Mutating a minibinder against an SRCR domain

The target is an SRCR domain-containing protein from Gnathostomata, the jawed vertebrates.

Target sequence: MEEGIIRLMNGSGPHEGRVEVFHDRHWGTVCDDGWDKKDGDVVCRMLGFRGIEEIYRMAAFGQGKGRIWMDDVACKGTEDSLLQCSFSSWGKTNCGHAEDAGVKCLRQ

Starting binder sequence: MKEEVEELYEELEEILEEEPGVTVELNEEQLEVFIEIALERGSDYIIAARYDPDRGVYYLIFRRRQ

Modelled complex:
């Protein structure tokens, strides 16, 4: 079972970057529609940080490649994994990579 | 490569019997193999990675689900 395999890319350091998700054997991105701090908090906690400092939209950390795997992500904020949050079906999106979501995590 | 990463995976599993999580450094090839092993095993762990562009390595976070 695939359960919350994620990475951050293209930040100035390991505490920030474009959020990418591993699905169907490929890394893909997350669209910034509905992207908020509750979503980012889940991501940052998965990565071992205390929580979210700031979310980013509009490919602030550069455009990814391949599929946009997740759209309309709506975490409660308490989830153990981004992939347990509510979102559109895998790969179902009207977004382009100019809308790739990112985070900056609280460095602890 | 795969055999070495399988040994690492098993060592980290043993650590997770006593610790809630562990972080290790991997290059991109090792990360890809680690993920493949985790998928083959049907693991119930949380796997996340963050890239350090200055060092050219990934920090892999491997944790039990809460």
């Amino acid at each position: 079972m695939e359960e919350g395999i994620i990475r951050l890319m293209n930040g100035s350091g390991p505490h920030e970057g474009r959020v990418e998700v591993f699905h169907d054997r490929h890394w893909g991105t997350v669209c910034d529609d509905g992207w908020d701090k509750k979503d980012g908090d889940v991501v940052c906690r998965m990565l071992g940080f205390r929580g979210i400092e700031e979310i980013y939209r509009m490919a602030a950390f550069g455009q990814g490649k391949g599929r946009i795997w997740m759209d309309d992500v709506a975490c409660k904020g308490t989830e153990d994994s981004l992939l347990q949050c509510s979102f559109s079906s895998w790969g179902k999106t009207n977004c382009g990579h100019a809308e790739d979501a990112g985070v900056k995590c609280l460095r602890q | 490569m795969k055999e070495e990463v399988e040994e690492l995976y098993e060592e980290l599993e043993e650590i997770l019997e006593e610790e809630p999580g562990v972080t290790v450094e991997l290059n991109e090839e090792q990360l890809e193999v680690f993920i493949e092993i985790a998928l083959e095993r049907g693991s119930d762990y949380i796997i996340a990675a963050r890239y350090d562009p200055d060092r050219g390595v990934y920090y892999l976070i491997f944790r039990r689900r809460q």

Every structure and binding effect described here comes from computation rather than laboratory measurement.

1. Q: Are isoleucine in place of the binder's Tyr51, lysine in place of Pro53 and valine in place of Ile61 a predicted upgrade? A: No, a sideways move. Lys53 trades packing on target Gly13 for hydrogen bonds to target Asn10 and the Gly11 backbone. Position 51 still only grazes the target, and Val61 keeps the contact with target Leu47. The starting design remains the parent, the best design so far.

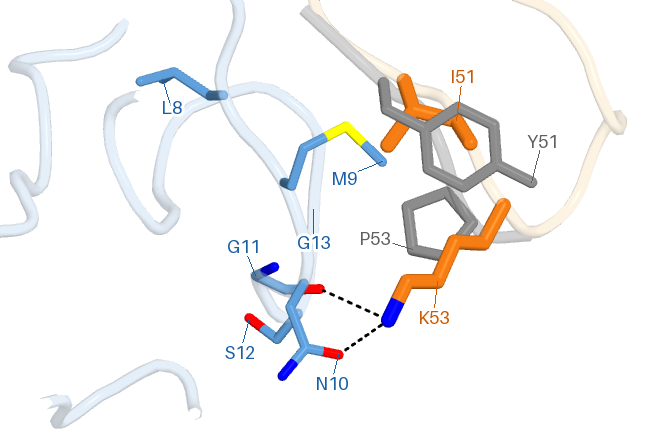
Ile51 and Lys53 near target Leu8 to Gly13, with old side chains gray, new ones orange and target residues blue. Dashes in these pictures mark polar contacts in a single prediction; a bond that most other predictions lack is treated as absent in the text.

2. Q: Are phenylalanine in place of Gly42, leucine in place of Tyr58 and leucine in place of Ile61 likely to strengthen binding? A: No, they are predicted to weaken it greatly, and no reliable complex emerges. Tyr58 hydrogen-bonds to target Arg7 and rests on target Met9; leucine cannot make that bond, though either accompanying mutation could be responsible.

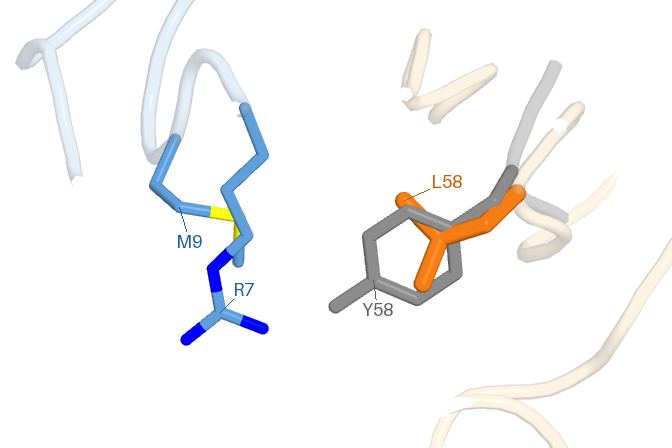
Leucine in place of Tyr58, beside target Arg7 and Met9.

3. Q: Does a variant with lysine in place of Leu31, phenylalanine in place of Tyr51 and methionine in place of Arg65 outperform the parent? A: No, it is predicted to underperform badly, with its placement uncertain. Methionine cannot keep Arg65's salt bridge to target Glu3. The other two positions have little target contact, so their part is unclear.

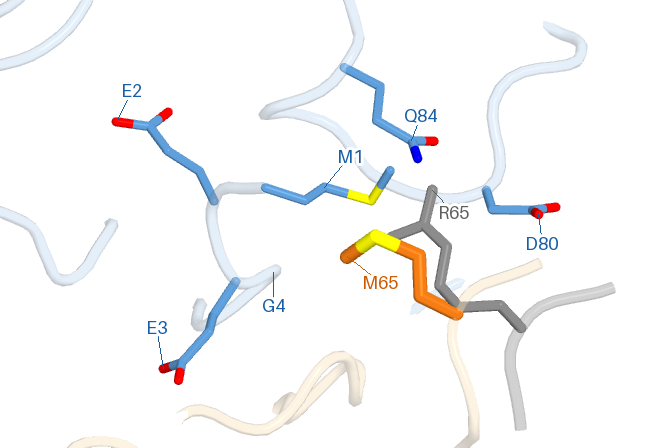
Methionine in place of Arg65, near target Glu3 and Asp80.

4. Q: Suppose alanine goes in place of Arg50. Is that an upgrade? A: Yes, a large predicted upgrade, and this variant becomes the parent. In the binder's second strand, arginine packs against target Pro14, Leu47 and Phe49 and hydrogen-bonds to the Leu47 backbone. Alanine keeps only Pro14, and binder Arg65 loses its salt bridge too. Lost contacts cannot explain a gain; perhaps a small side chain lets the strand settle better against the target.

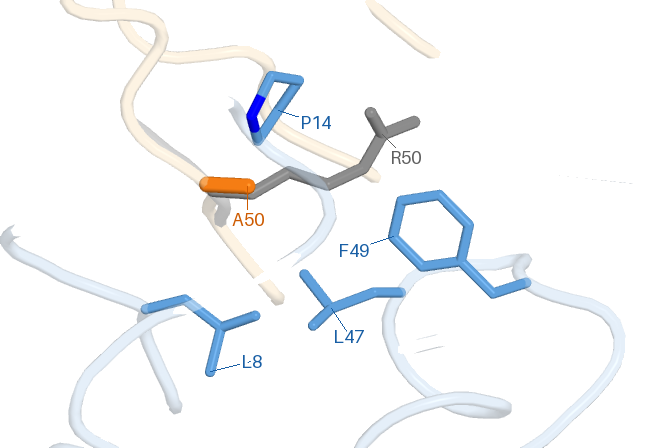
Alanine in place of Arg50, among target Leu8, Pro14, Leu47 and Phe49.

5. Q: Do asparagine in place of Ile46, glutamate in place of Tyr51 and methionine in place of Ile61 help or harm binding? A: They are predicted to help, and all three carry forward. Asn46 replaces packing on target Asp80 with a hydrogen bond to its backbone and touches target Met46. Glu51 retains the backbone bond to target Leu8, adding contact with target Met9 and a bond to the Asn10 backbone. Met61 still meets target Leu47. Polar anchors at both ends of the strand may contribute, but no mutation is isolated.

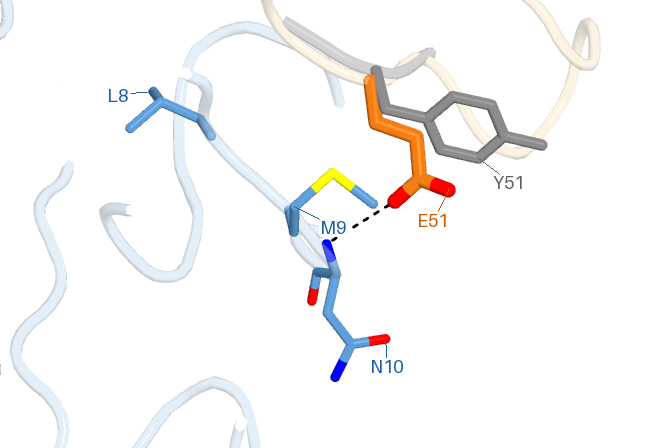
Glutamate in place of Tyr51, alongside target Leu8, Met9 and Asn10.

6. Q: Are phenylalanine in place of Ile35, leucine in place of Ala49 and asparagine in place of Gln66 an upgrade? A: No, a steep predicted downgrade, without a dependable pose. In the parent, Ile35 nestles against target Ile5, Phe22 and Trp27, while Ala49 pairs its backbone with target Ile6 and Leu8. Extra bulk at either site could pry the surfaces apart.

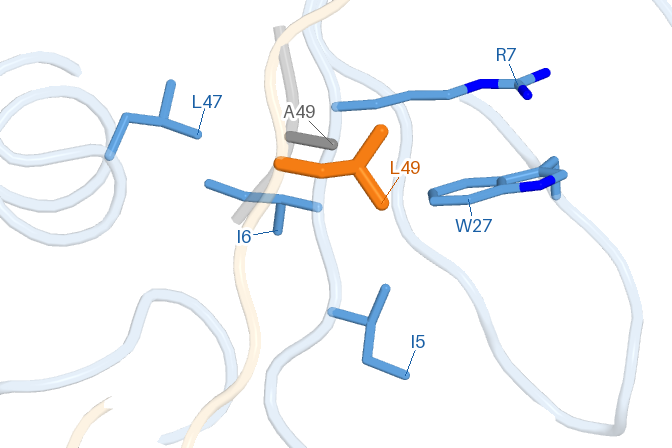
Leucine in place of Ala49, near target Ile5, Ile6, Arg7 and Trp27.

7. Q: Are glutamate in place of Ala49, arginine in place of Tyr58 and glutamate in place of Arg65 likely to strengthen binding? A: No, a sharp weakening is predicted, and the binder finds no convincing position. Glu49 puts a charge on the paired strand, Arg58 may repel target Arg7, and Glu65 may repel target Glu3. Any of these could matter.

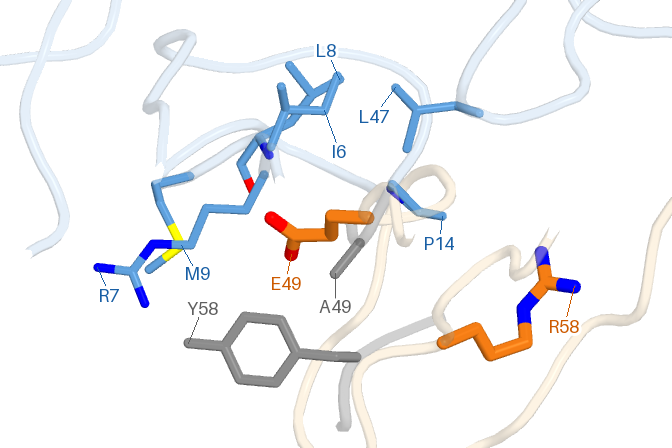
Glu49 and Arg58 overlaid on the parent's pose, near target Ile6 to Met9.

8. Q: Does a variant with threonine in place of Ala49, glutamate in place of Ala50 and leucine in place of Asp52 outperform the parent? A: No, it falls far behind in the prediction, with no trustworthy pose. Ala50 and Asp52 both lie against target Pro14, and Ala49 sits within the backbone pairing. Threonine generally suits strands, but this stretch may lack room for the larger side chains.

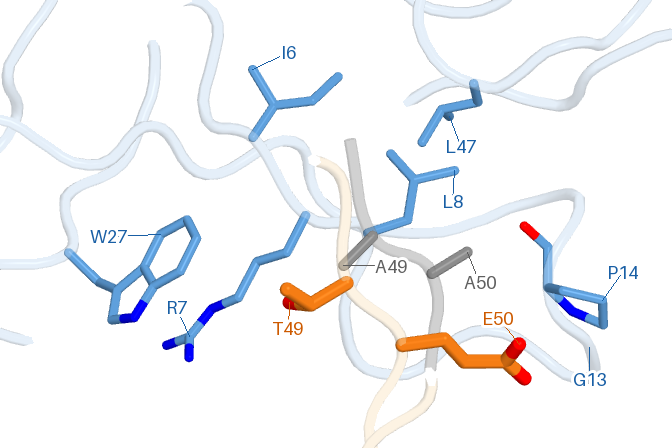
Thr49 and Glu50 near target Ile6, Leu8, Pro14 and Leu47.

9. Q: Suppose isoleucine goes in place of Leu39, arginine in place of Ala48 and asparagine in place of Gln66. Is that an upgrade? A: No, a large predicted downgrade. Arg48 keeps alanine's contacts with target Ile6, Met46 and Leu47 and adds bonds to the target's Gly4 and Met46 backbones. However, binder Ile47 loses its bond to target Gly4, and positions 46 and 66 both release target Asp80. Ile39 only brushes target Phe22. Arginine may be wedging this end of the strand away.

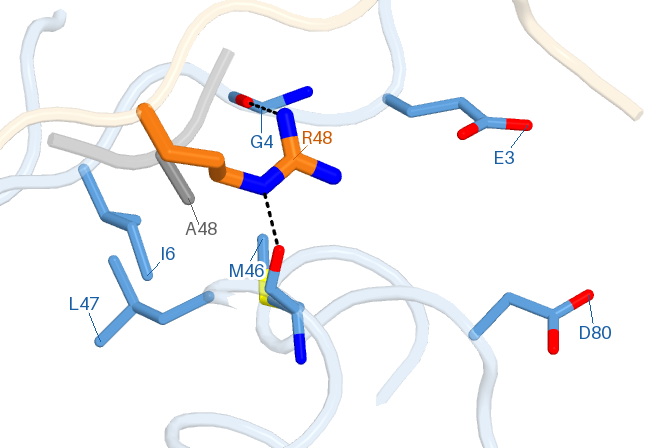
Arginine in place of Ala48, among target Gly4, Ile6, Met46 and Leu47.

10. Q: Do tyrosine in place of Ile47, tyrosine in place of Ala49 and tryptophan in place of Met61 help or harm? A: They are predicted to harm binding severely, leaving no credible complex. Ile47 and Ala49 supply backbone bonds to target Gly4, Ile6 and Leu8, and Met61 rests on target Leu47. Three large rings plausibly obstruct the close approach that strand pairing needs.

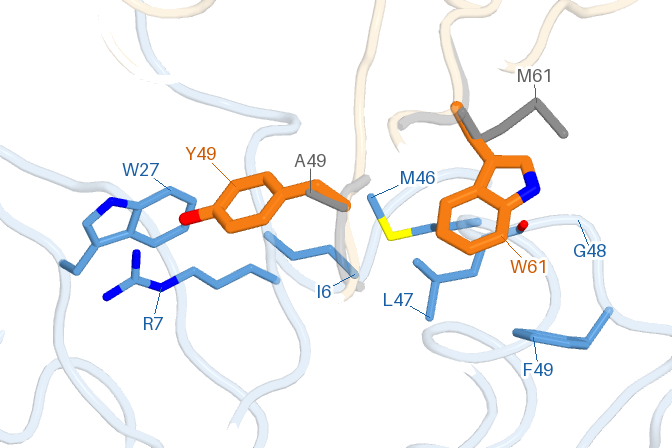
Tyr49 and Trp61 overlaid on the parent's pose, near target Ile6, Trp27 and Leu47.

11. Q: Are methionine in place of Ile35, serine in place of Asp54 and phenylalanine in place of Met61 an upgrade? A: No, a large predicted downgrade. Met35 still reaches target Ile5, Phe22 and Trp27, and Phe61 extends from target Leu47 to Met46 and Gly48. Position 54 loses a glancing touch, and binder Asp52 leaves target Pro14. These modest shifts do not explain so large a drop.

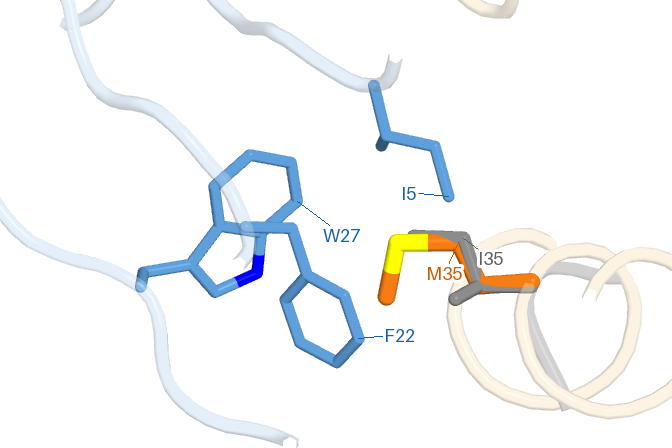
Methionine in place of Ile35, facing target Ile5, Phe22 and Trp27.

12. Q: Are leucine in place of the binder's Met1, valine in place of Ile35 and isoleucine in place of Asn46 likely to strengthen binding? A: No, they are predicted to weaken it. The shorter Val35 no longer reaches target Trp27, and Ile46 touches target Asp80 without the hydrogen bond to its backbone. Either loss could account for the result, since position 1 stays clear of the target.

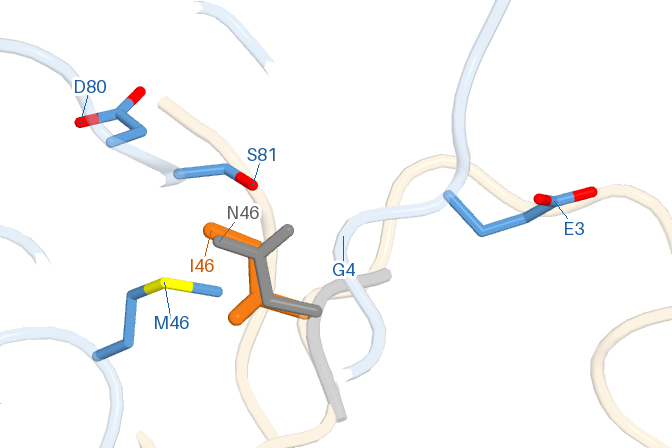
Isoleucine in place of Asn46, near target Met46 and Asp80.

13. Q: Does a variant with valine in place of Met61 outperform the parent? A: No, predicted performance is on par, so methionine stays. Both side chains pack from the third strand onto target Leu47, suggesting that a modest hydrophobic group suffices.

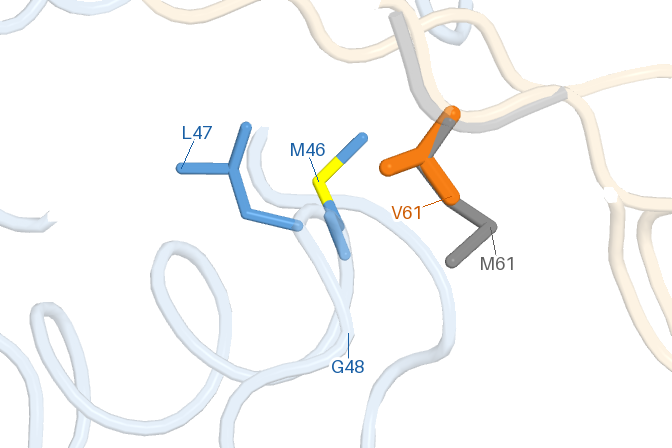
Valine in place of Met61, beside target Met46, Leu47 and Gly48.

14. Q: Suppose lysine goes in place of Glu51. Is that an upgrade? A: No, the prediction is more of a wash, and glutamate stays. Lysine preserves the backbone bond to target Leu8 and the packing on Met9 but drops the bond to target Asn10. That bond and the side chain's charge both appear to matter little.

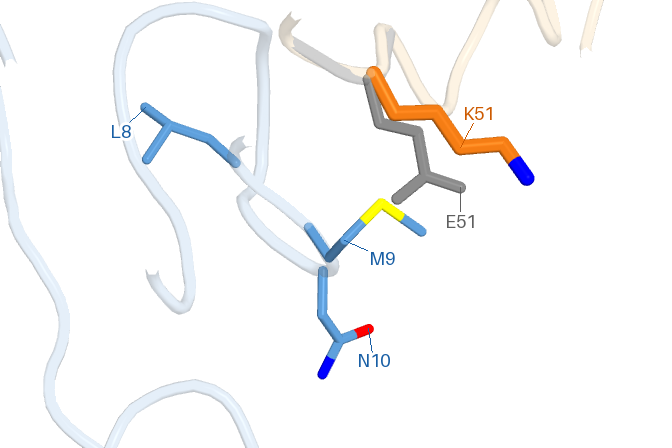
Lysine in place of Glu51, alongside target Leu8, Met9 and Asn10.

15. Q: Does isoleucine in place of the binder's Val5 help or harm? A: Neither, really, as modelled, and the parent is unchanged. This first-helix position makes no lasting target contact with either side chain, so the extra carbon adds nothing to the interface.

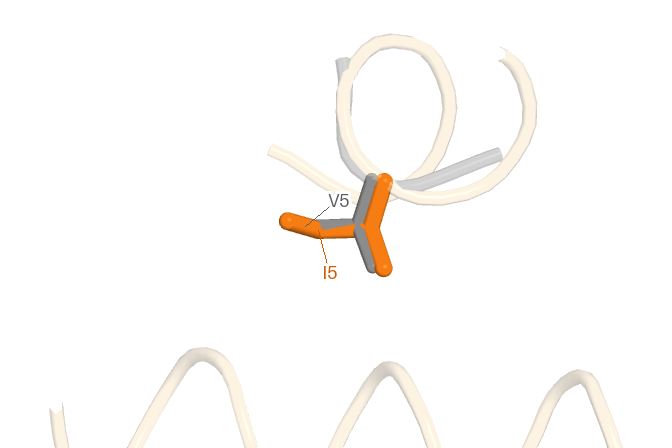
Isoleucine in place of binder Val5, with no target residue close enough to draw.

16. Q: Are phenylalanine in place of Leu31, valine in place of Leu39 and valine in place of Tyr59 an upgrade? A: Yes, a predicted upgrade, giving a new parent. Where Leu31 makes no steady contact, Phe31 lies against target Arg7 and Trp27, partners well suited to an aromatic ring. Position 39 shifts from target Met1 to Phe22, and Val59 retains target Pro14. Binder Ala50 gains target Leu8, while Ile35 loses target Ile5. Better coverage of the aromatic patch may explain the gain, though the three mutations share the credit.

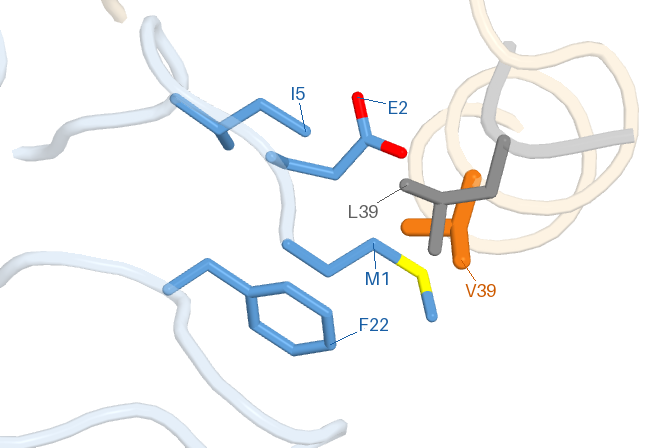
Valine in place of Leu39, near target Met1, Ile5 and Phe22.

17. Q: Are leucine in place of Ala38, phenylalanine in place of Ala50 and arginine in place of Tyr58 likely to strengthen binding? A: No, they are predicted to weaken it drastically, and the pose becomes unreliable. Phe50 may crowd the space alanine occupies against target Leu8 and Pro14, while Arg58 removes the ring resting on target Met9. Ala38 has no steady target contact to lose.

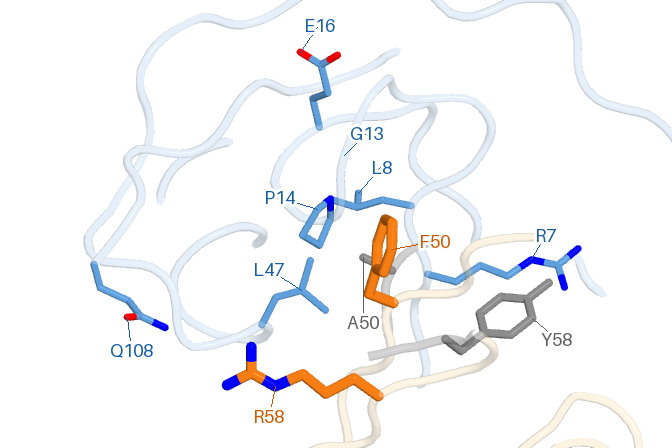
Phe50 and Arg58 near target Arg7, Leu8, Pro14 and Leu47.

18. Q: Does a variant with phenylalanine in place of Tyr45 outperform the parent? A: No, the two are predicted to be level, and tyrosine stays. Either ring merely skims target Gly4, so the hydroxyl seems dispensable.

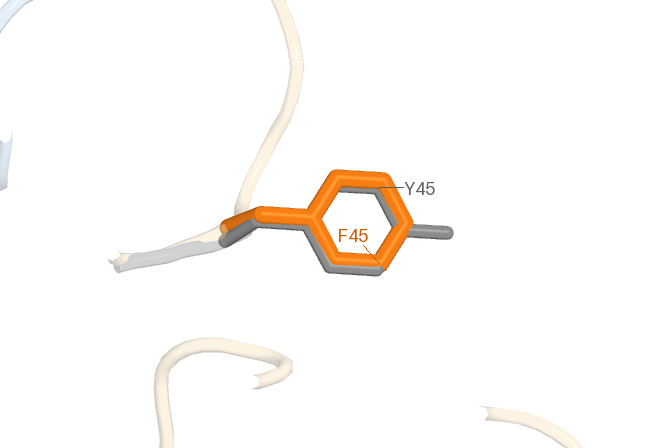
Phenylalanine in place of Tyr45, with no target residue close enough to draw.

19. Q: Suppose asparagine goes in place of Ile35, tryptophan in place of Asp52 and phenylalanine in place of Tyr58. Is that an upgrade? A: No, a large predicted downgrade, with no well-defined complex. Polar Asn35 is probably a poor match for target Phe22 and Trp27, Trp52 adds bulk by target Pro14, and Phe58 loses a hydroxyl near target Met9. Their effects cannot be separated.

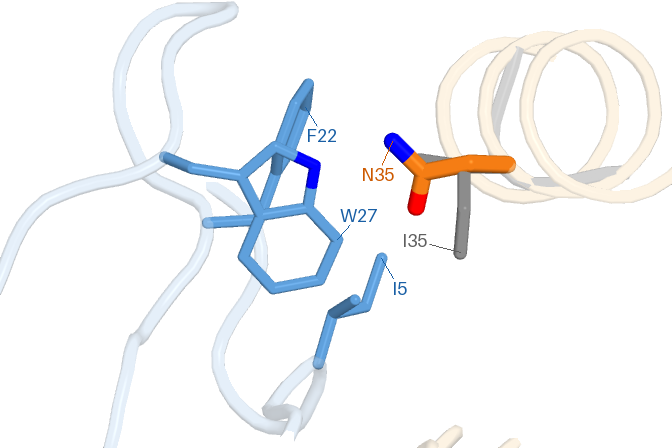
Asparagine in place of Ile35, overlaid on the parent's pose by target Ile5, Phe22 and Trp27.

The best design is the parent from round 16, combining the mutations of rounds 4, 5 and 16. It has a confidently modelled interface and is predicted to bind far better than the start.

Final binder sequence: MKEEVEELYEELEEILEEEPGVTVELNEEQFEVFIEIAVERGSDYNIAAAEDPDRGVYVLMFRRRQ

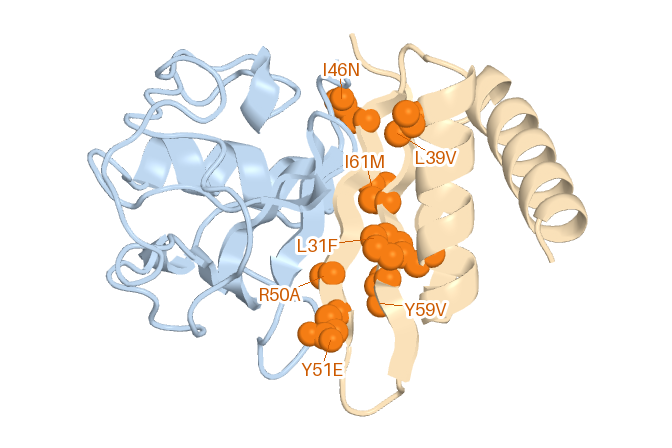
The final complex, with the target pale blue, the binder pale orange and side chains that differ from the start as orange spheres.

The predictions favor a binder strand that pairs with the target's exposed backbone, with Ile47, Ala49 and Glu51 bonding to target Gly4, Ile6 and Leu8. They favor small side chains at binder positions 48 to 50. Alanine at 50 is the only gain traced to a single mutation; every variant enlarging one of these alanines fares far worse, though always with other mutations present. Position 51 accepts either charge, and Asn46 offers a polar link to the backbone of target Asp80.

Around the strand, the predictions favor hydrophobic packing: Phe31, Ile35 and Val39 over target Arg7, Trp27 and Phe22, Tyr58 on target Met9, Val59 on target Pro14, and methionine or valine at 61 on target Leu47. Every variant replacing Ile35 or Tyr58 loses ground, again in combinations, so keeping both is the cautious choice. The things to avoid appear to be bulk or charge in the middle of the paired strand, large rings at 61, and extra side-chain contacts bought at the cost of backbone pairing.